# Tuning a nanobody against Synechocystis glutaminase

The target was glutaminase (glsA) from Synechocystis sp.: MGIGVNSDPKVVHHQSIPKPNAMAIANYRAITTKQWQTWVEAARLQALNGKLPQYIPQLSLVDPGNFALDIGDQNGIIYEAGDTDLTFSLMSVVKPFLWLYILHHRGWQWAEQKVGDRPSHLPFNSVEQLEQDGGYPRNTMVNSGAICLAGHIPGATIEQRCENFLTWLNHTAQCQLWLDQELLASVHSLPNPRNLAIAHLLAAKGYVEDATLALETYNQLCCLSGCLKDLFKLGLMLQCPQPPLQPDTTARVKATMAKAGLYEMSEAFFRRTGFICKSGVSGLILACLPAPSPTIFACYSPPLNEEGNPVAPLALLEFLAEFTSRN

The starting nanobody, numbered sequentially along its chain: EVQLVESGGGLVQPGGSLRLSCAASGFTFSSYGMAWYRQAPGKGRELVAGIYSGGSTSYADSVKGRFTISRDNAKNTLYLQMNSLRPEDTAVYYCATSTWEGSTFTDYWGQGTLVTVSS

Predicted complex (target, then binder):
Amino acid sequence: MGIGVNSDPKVVHHQSIPKPNAMAIANYRAITTKQWQTWVEAARLQALNGKLPQYIPQLSLVDPGNFALDIGDQNGIIYEAGDTDLTFSLMSVVKPFLWLYILHHRGWQWAEQKVGDRPSHLPFNSVEQLEQDGGYPRNTMVNSGAICLAGHIPGATIEQRCENFLTWLNHTAQCQLWLDQELLASVHSLPNPRNLAIAHLLAAKGYVEDATLALETYNQLCCLSGCLKDLFKLGLMLQCPQPPLQPDTTARVKATMAKAGLYEMSEAFFRRTGFICKSGVSGLILACLPAPSPTIFACYSPPLNEEGNPVAPLALLEFLAEFTSRN
Amino acid sequence: EVQLVESGGGLVQPGGSLRLSCAASGFTFSSYGMAWYRQAPGKGRELVAGIYSGGSTSYADSVKGRFTISRDNAKNTLYLQMNSLRPEDTAVYYCATSTWEGSTFTDYWGQGTLVTVSS
Repeated sequence: MGIGVNSDPKVVHHQSIPKPNAMAIANYRAITTKQWQTWVEAARLQALNGKLPQYIPQLSLVDPGNFALDIGDQNGIIYEAGDTDLTFSLMSVVKPFLWLYILHHRGWQWAEQKVGDRPSHLPFNSVEQLEQDGGYPRNTMVNSGAICLAGHIPGATIEQRCENFLTWLNHTAQCQLWLDQELLASVHSLPNPRNLAIAHLLAAKGYVEDATLALETYNQLCCLSGCLKDLFKLGLMLQCPQPPLQPDTTARVKATMAKAGLYEMSEAFFRRTGFICKSGVSGLILACLPAPSPTIFACYSPPLNEEGNPVAPLALLEFLAEFTSRN
Repeated sequence: EVQLVESGGGLVQPGGSLRLSCAASGFTFSSYGMAWYRQAPGKGRELVAGIYSGGSTSYADSVKGRFTISRDNAKNTLYLQMNSLRPEDTAVYYCATSTWEGSTFTDYWGQGTLVTVSS
């Protein structure tokens, strides 16, 4: 078992949320309804230039004009737009919560032996990055890290492991997420050779015990689905953790999101804006915004840019960043 | 200079048809998605139909099955075929796009063309 063996330095200082270059304090409640409407219109025009993902049939067939937005805090919604009853899969947005689950139940000392907290230099699904690092995943926001952690969820079967995670997440965040069986069947109908190679490499290097178990658990977690209200509550859990969740645990998750939550653009975007984000290929961005009151941005819009981030949610975050720099 | 010019609006009886056109110039038309919006008197502007850069389309629920968005890249023209028109389709119709250079996005709107559906 190659436990503790990796080619990357693992000695890092205690993780805290990175500091952005711009330290804006914003009153998002000062934004008028007309301003929000103008920004939403502009963001949705930009999304005309995005594309649906082609490699997952159910995602390629969604209405590209689907849109839902909530921004708010623990005191309620500040602004809401679109069709908030739309449902969607979490896809990669599940990764911060898998990280949270593992940190909460296993602790940091155990977790750092399995996965790092450094940004990736190659795409989120890169087998080459994992090979270069001797099988030690760069972070939990890329596929190698998430597959690794999924292989460590307790349970006698894949389904029980997914159910254990789902039940914990729904209870802790007060969500009503479910496993979308049709989406899971769609995922199973297509080969994913990159994820398969990742799972086998992790097993070969001793980071998971069973490649098939790790990969199939991960596939089920990515097919967890909900609506905008669920996404908002997931963000609220990160921003306003309640016992037994420790604030230090959610701070570690947010620190990883700041480094890696938006693929290649993560660090630059966080430094410029102070926004801590995770995107998902179904069209989601979940963001923690700096403010006197912890603020959550939750947005669904399917069209993606070339990097795989949703176009309209990113445009809205850019408008908000400009607003906070003036106010 | 990007320009979008709508045409084809007019007065039509309920159940009738119109075809709107949007002549586009000043950008690489085939590289960008396009949309039709409408604004009824006293109401906000709403998305009617979009054609995305990957070729997929989207429609407001109120127009699905009746309206068809299409484009002709050789003519740099966007179309909206409107069938089975209803009085509530009465609005000024705009074509719109967002283009980008580097990291800068710019939104463009046509002047609008009026569609009136009345008995």

All structures and binding effects here were predicted by computer rather than measured at the bench.

## 1. Ala35Ser

Ala35Ser, in CDR1, ranked worse than the starting design, which remained the template. Both side chains rested against target Leu48. Binder Asp107 gained a contact with target Ala42, but framework residues Tyr37 and Trp109 lost theirs with target Leu45 and Glu41, respectively. In this background, the added hydroxyl may have disturbed how the framework met the target helix.

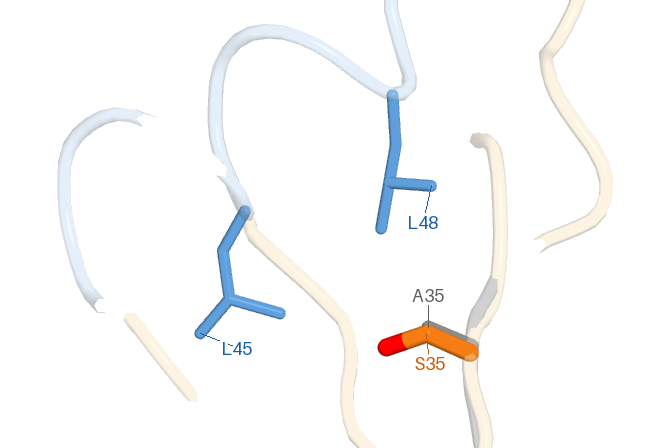
Ala35Ser beside target Leu45 and Leu48, with the old side chain gray, the new one orange and target residues blue. Only one of the repeated predictions is pictured each time, with dashes for its possible hydrogen bonds; the description keeps to bonds found in a majority of the models.

## 2. Tyr59His

Tyr59His, in CDR2, was predicted to be harmless but offered no gain, so it was not kept. Either ring only grazed target Asp63. Binder Tyr52 and Ser53 lost hydrogen bonds to the backbone of target Pro64 and Asn49, respectively, at no apparent cost.

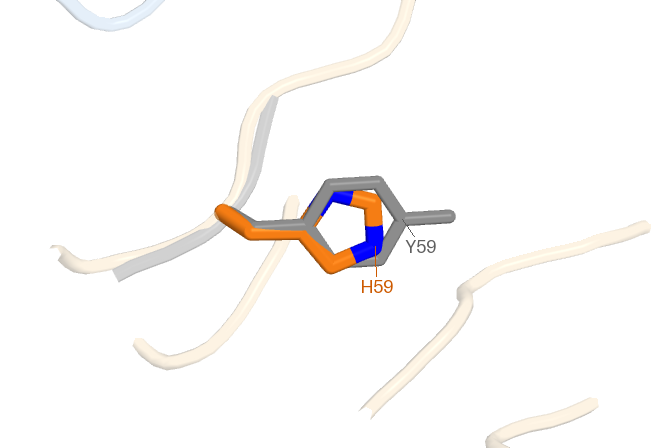
Tyr59His, with no target residue near enough to be drawn.

## 3. Phe105Trp

Phe105Trp, in CDR3, ranked better and became the template. Phenylalanine had simply leaned on target Gln46. Tryptophan kept that contact, added a hydrogen bond to Gln46 and reached target Asn49. Binder Tyr52 also gained a hydrogen bond to the backbone of target Gly65.

An indole offers a broader face than a phenyl ring, plus an NH donor, which probably suited this patch of amide side chains.

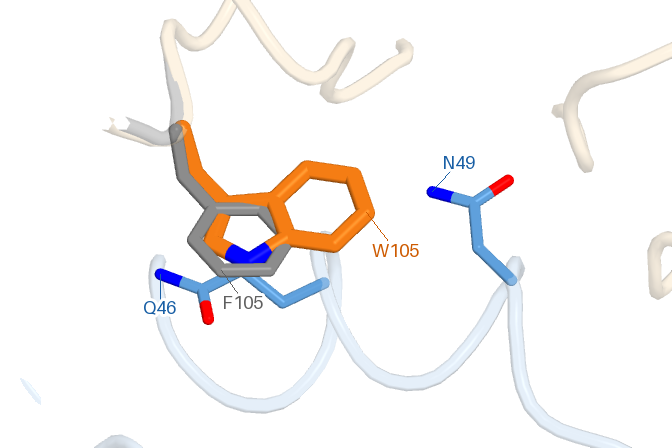
Phe105Trp with target Gln46 and Asn49.

## 4. Trp100Tyr/Glu101Lys

Trp100Tyr/Glu101Lys ranked level with the template and was set aside. Neither CDR3 position engaged the target consistently before or after, which likely explains why even a charge reversal made little difference.

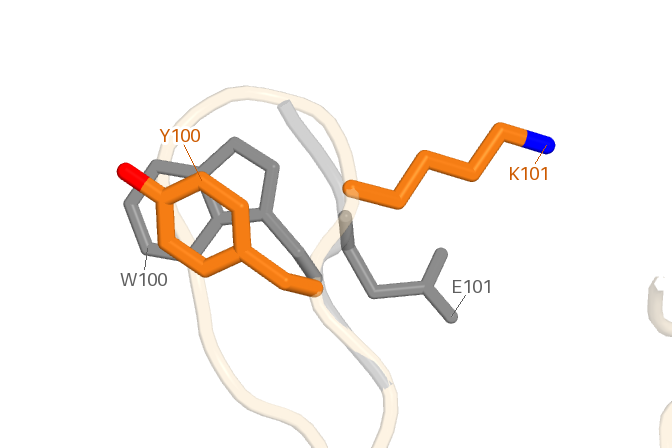
Trp100Tyr/Glu101Lys, with no target residue within drawing range.

## 5. Ser31Gln/Gly33Tyr/Ser56Trp/Ser58Lys

Ser31Gln/Gly33Tyr/Ser56Trp/Ser58Lys was predicted to be very harmful and was dropped. In the template's CDR1, Ser31 brushed target Asn49 and the Gly33 backbone hydrogen-bonded to it. In CDR2, Ser56 skimmed target Pro64, while Ser58 sat against that proline and hydrogen-bonded to target Asp63 and the backbone of target Gly65.

The mutant could not be placed reliably on the target, so its contacts were unknown. Swapping small residues for bulky ones may have crowded the interface, but no single change could be blamed.

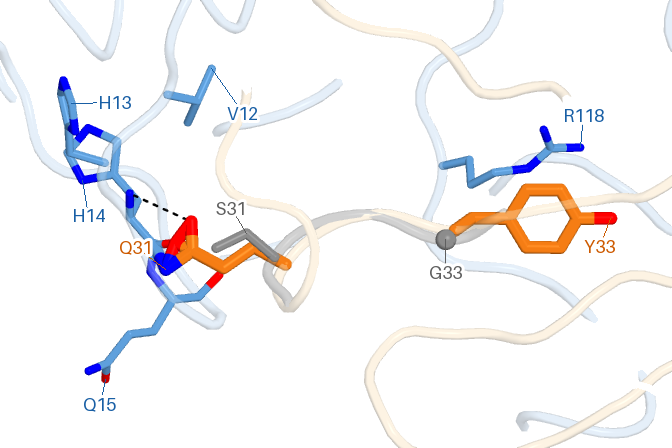
Ser31Gln/Gly33Tyr, with the old binder overlaid on the new pose, near target Val12, His13, His14, Gln15 and Arg118.

## 6. Tyr32Leu/Ser53Gln/Asp107Tyr

Tyr32Leu/Ser53Gln/Asp107Tyr was expected to hurt, and the template stood. In CDR1, Leu32 hardly reached target Asn49, where tyrosine had rested. In CDR2, Gln53 kept the backbone-to-backbone hydrogen bond with target Leu48 and met target Lys51, but lost serine's bond to the Asn49 backbone. In CDR3, Tyr107 still touched target Ala42 and Leu45, adding packing and a hydrogen bond with target Gln46.

Elsewhere, binder Ser98 gained a hydrogen bond to the Leu45 backbone, binder Ala96 lost touch with that leucine, and binder Tyr52 lost its bonds to the backbone of target Pro64 and Gly65. The losses may have outweighed the gains, though the changes could not be judged separately.

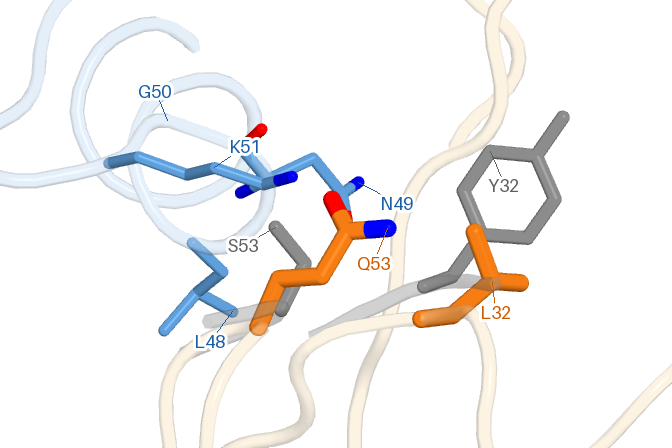
Tyr32Leu/Ser53Gln with target Leu48, Asn49, Gly50 and Lys51.

## 7. Gly50Met/Trp100Arg/Glu101Tyr/Thr104Glu/Asp107Gln

Gly50Met/Trp100Arg/Glu101Tyr/Thr104Glu/Asp107Gln ranked slightly better and was carried forward. In CDR2, Met50 lay against target Leu48, which glycine had scarcely reached. Gln107 kept aspartate's contacts with target Ala42 and Leu45, and the other changed CDR3 positions had no lasting contact.

Meanwhile, binder Ala35, Tyr37 and Ser58 lost their packing against target Leu48, Leu45 and Pro64, respectively. Covering Leu48 looked chemically reasonable, but the small gain could only be assigned to the whole set.

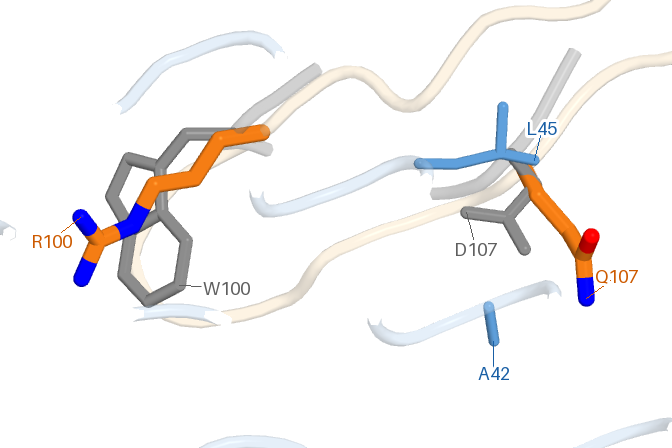
Trp100Arg/Asp107Gln, with target Ala42 and Leu45 drawn.

## 8. Met50Glu/Asp61Arg/Tyr101Thr

Met50Glu/Asp61Arg/Tyr101Thr was predicted to be neutral and was not adopted. Glu50 still met target Leu48, presumably through its methylene groups, and binder position 101 stayed out of contact. In the framework, Arg61 formed a salt bridge with target Asp83, where aspartate had no steady partner. However, binder Ser98 lost its backbone hydrogen bond to target Asn49. These effects may have cancelled, or both may have been minor.

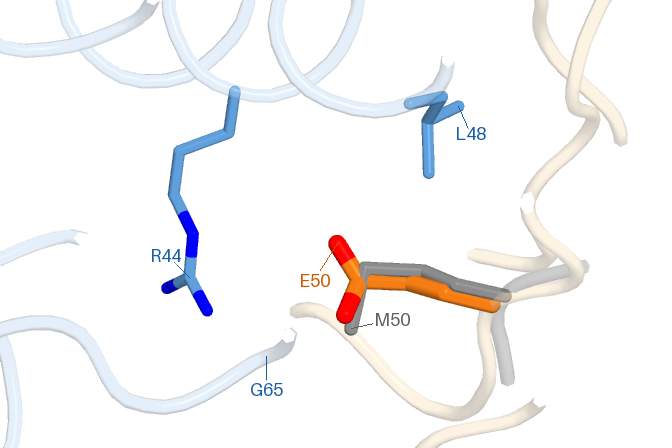
Met50Glu with target Arg44, Leu48 and Gly65.

## 9. Ala35Thr/Met50Gln/Tyr101Thr

Ala35Thr/Met50Gln/Tyr101Thr ranked about the same, leaving the template in place. Like alanine, Thr35 only brushed target Leu45 and Leu48. Gln50 took over methionine's contact with Leu48, and Thr101 found no partner, consistent with the flat result.

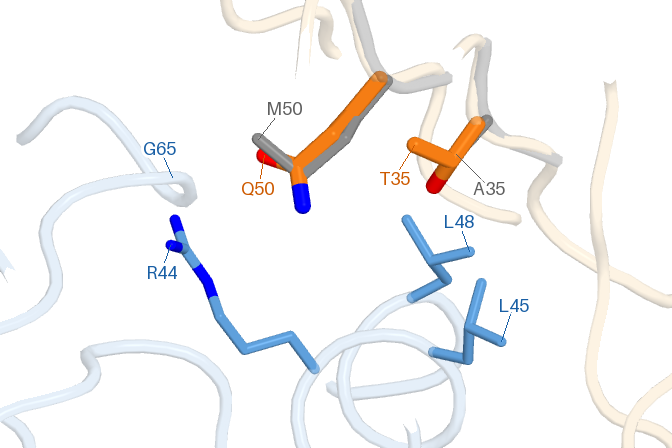
Ala35Thr/Met50Gln with target Arg44, Leu45, Leu48 and Gly65.

## 10. Met50Ala/Tyr101Thr

Met50Ala/Tyr101Thr was expected neither to help nor to hurt, and was not kept. Ala50 gave up most of the contact with target Leu48, and binder position 101 remained uninvolved. Binder Tyr32, Ala35 and Tyr37 regained contact with target Asn49, Leu48 and Leu45, respectively. Against that, binder Tyr52 lost its hydrogen bond to the target Gly65 backbone, and binder Ser58 lost its bond to target Asp63.

Methionine thus appeared dispensable, perhaps because neighbors compensated when it shrank.

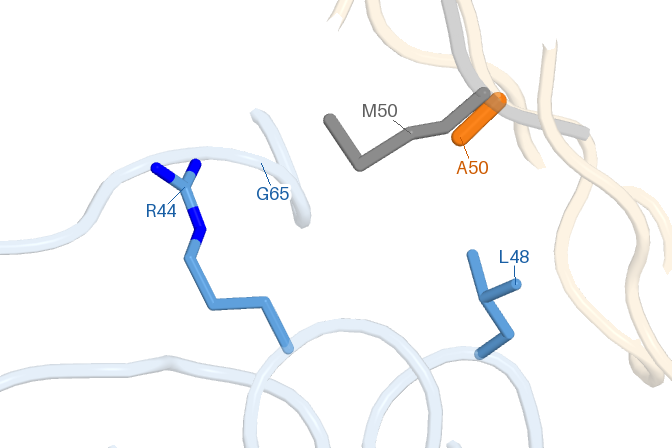
Met50Ala with target Arg44, Leu48 and Gly65.

## 11. Met50Thr

Met50Thr alone was predicted to be harmless, with no advantage to carry forward. Threonine still touched target Leu48, and binder Tyr32, Ala35 and Tyr37 recovered the same contacts as in the previous mutant. Binder Ser98 and Trp105 slipped off target Gln46 and Asn49, respectively. This was more direct evidence that the position did not need a long hydrophobic side chain.

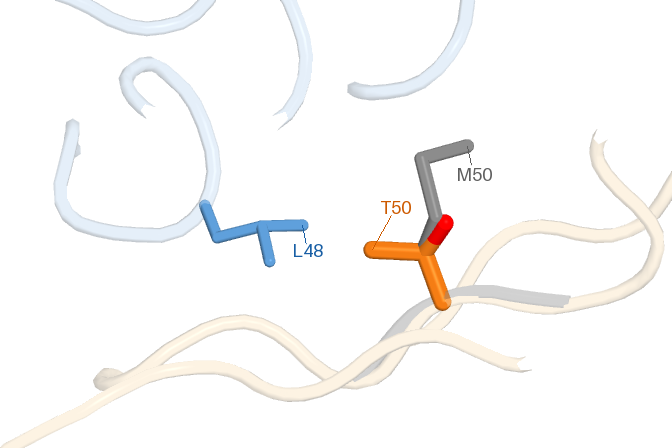
Met50Thr beside target Leu48, with the old binder overlaid on the new pose.

## 12. Ala35Ser/Met50Glu/Tyr101Thr

Ala35Ser/Met50Glu/Tyr101Thr was predicted to be slightly helpful and became the template. Ser35, like alanine, grazed target Leu45 and Leu48, Glu50 preserved the Leu48 contact, and Thr101 stayed uninvolved. Binder Asp61 came near the like-charged target Asp83, and binder Ser98 lost its backbone hydrogen bond to target Asn49.

These contacts did not explain the gain. Ala35Ser had ranked worse by itself in the starting design, so its effect may depend on the surrounding sequence.

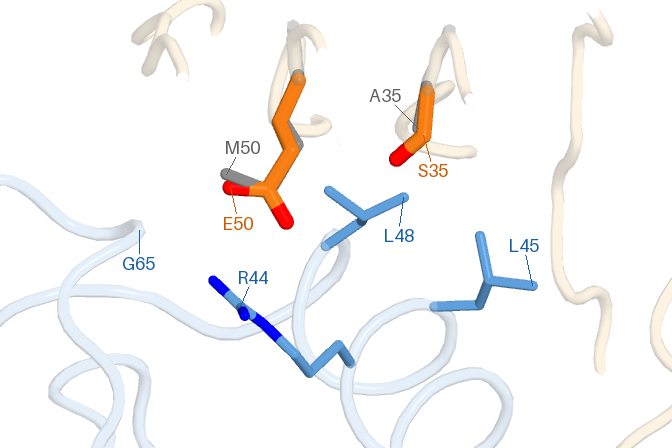
Ala35Ser/Met50Glu with target Arg44, Leu45, Leu48 and Gly65.

## 13. Glu50Gln/Glu104Thr/Thr106Lys

Glu50Gln/Glu104Thr/Thr106Lys ranked alongside the new template and did not replace it. Gln50 maintained contact with target Leu48, while CDR3 positions 104 and 106 had no steady partners either way. Binder Arg45 gained a backbone hydrogen bond to target Gln37, binder Lys64 formed a salt bridge with target Asp63, and binder Asp61 no longer sat near target Asp83. Attractive as these shifts looked, they brought no predicted benefit.

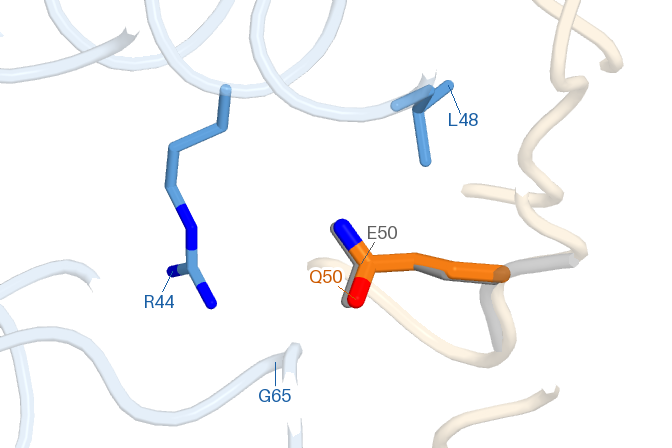
Glu50Gln with target Arg44, Leu48 and Gly65.

## 14. Glu50Gln/Gln107His

Glu50Gln/Gln107His was predicted to be neutral and was left out. Gln50 again rested on target Leu48. His107 kept the contact with target Ala42 but exchanged target Leu45 for Gln46, apparently an even trade. The like-charge pairing of binder Asp61 with target Asp83 also disappeared, again without reward.

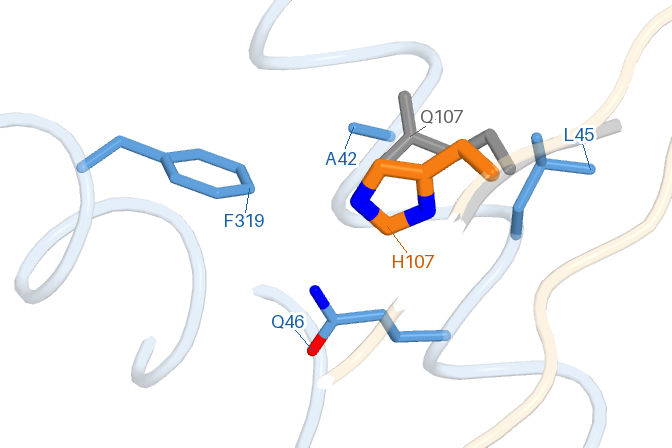
Gln107His with target Ala42, Leu45, Gln46 and Phe319.

## The final design and what the predictions favor

Mutant 12 was the best overall. It carried Ala35Ser/Gly50Glu/Trp100Arg/Glu101Thr/Thr104Glu/Phe105Trp/Asp107Gln, ranked far better than the start and had a confidently predicted interface.

Final sequence: EVQLVESGGGLVQPGGSLRLSCAASGFTFSSYGMSWYRQAPGKGRELVAEIYSGGSTSYADSVKGRFTISRDNAKNTLYLQMNSLRPEDTAVYYCATSTRTGSEWTQYWGQGTLVTVSS

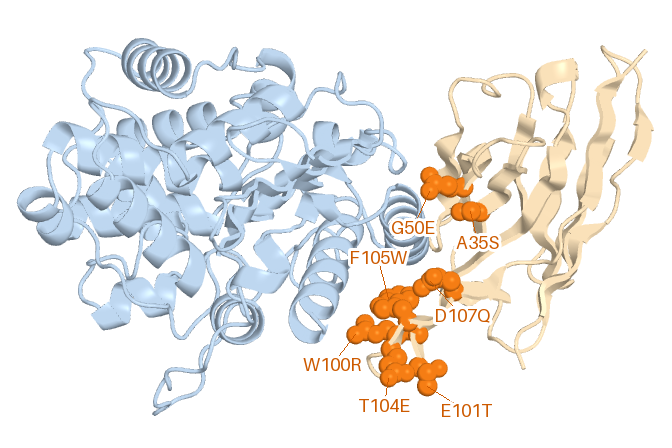
The final complex, with the target pale blue, the binder pale orange and side chains that differ from the start as orange spheres.

The predictions favor a binder that covers the target helix from Glu41 to Asn49 and the loop from Asp63 to Gly65. The clearest preference is for tryptophan at binder position 105, against target Gln46 and Asn49. On the helix, the aromatic binder residues Tyr37 and Trp109 and the small Ala96 and Ser98 supply packing, while binder Arg45 pairs with target Glu41. Binder Tyr52 spans helix and loop, supported by hydrogen bonds from the compact Gly33, Ser53 and Ser58. These supporting roles are inferred from contacts, since none of those residues was changed alone.

Binder position 50 tolerates small, long, polar or acidic side chains, 107 accepts aspartate, glutamine or histidine, and 100, 101, 104 and 106 appear permissive. The predictions argue against loading CDR1 and CDR2 with several bulky replacements or sacrificing their hydrogen-bond network, and they showed no net reward for mutants with extra framework salt bridges.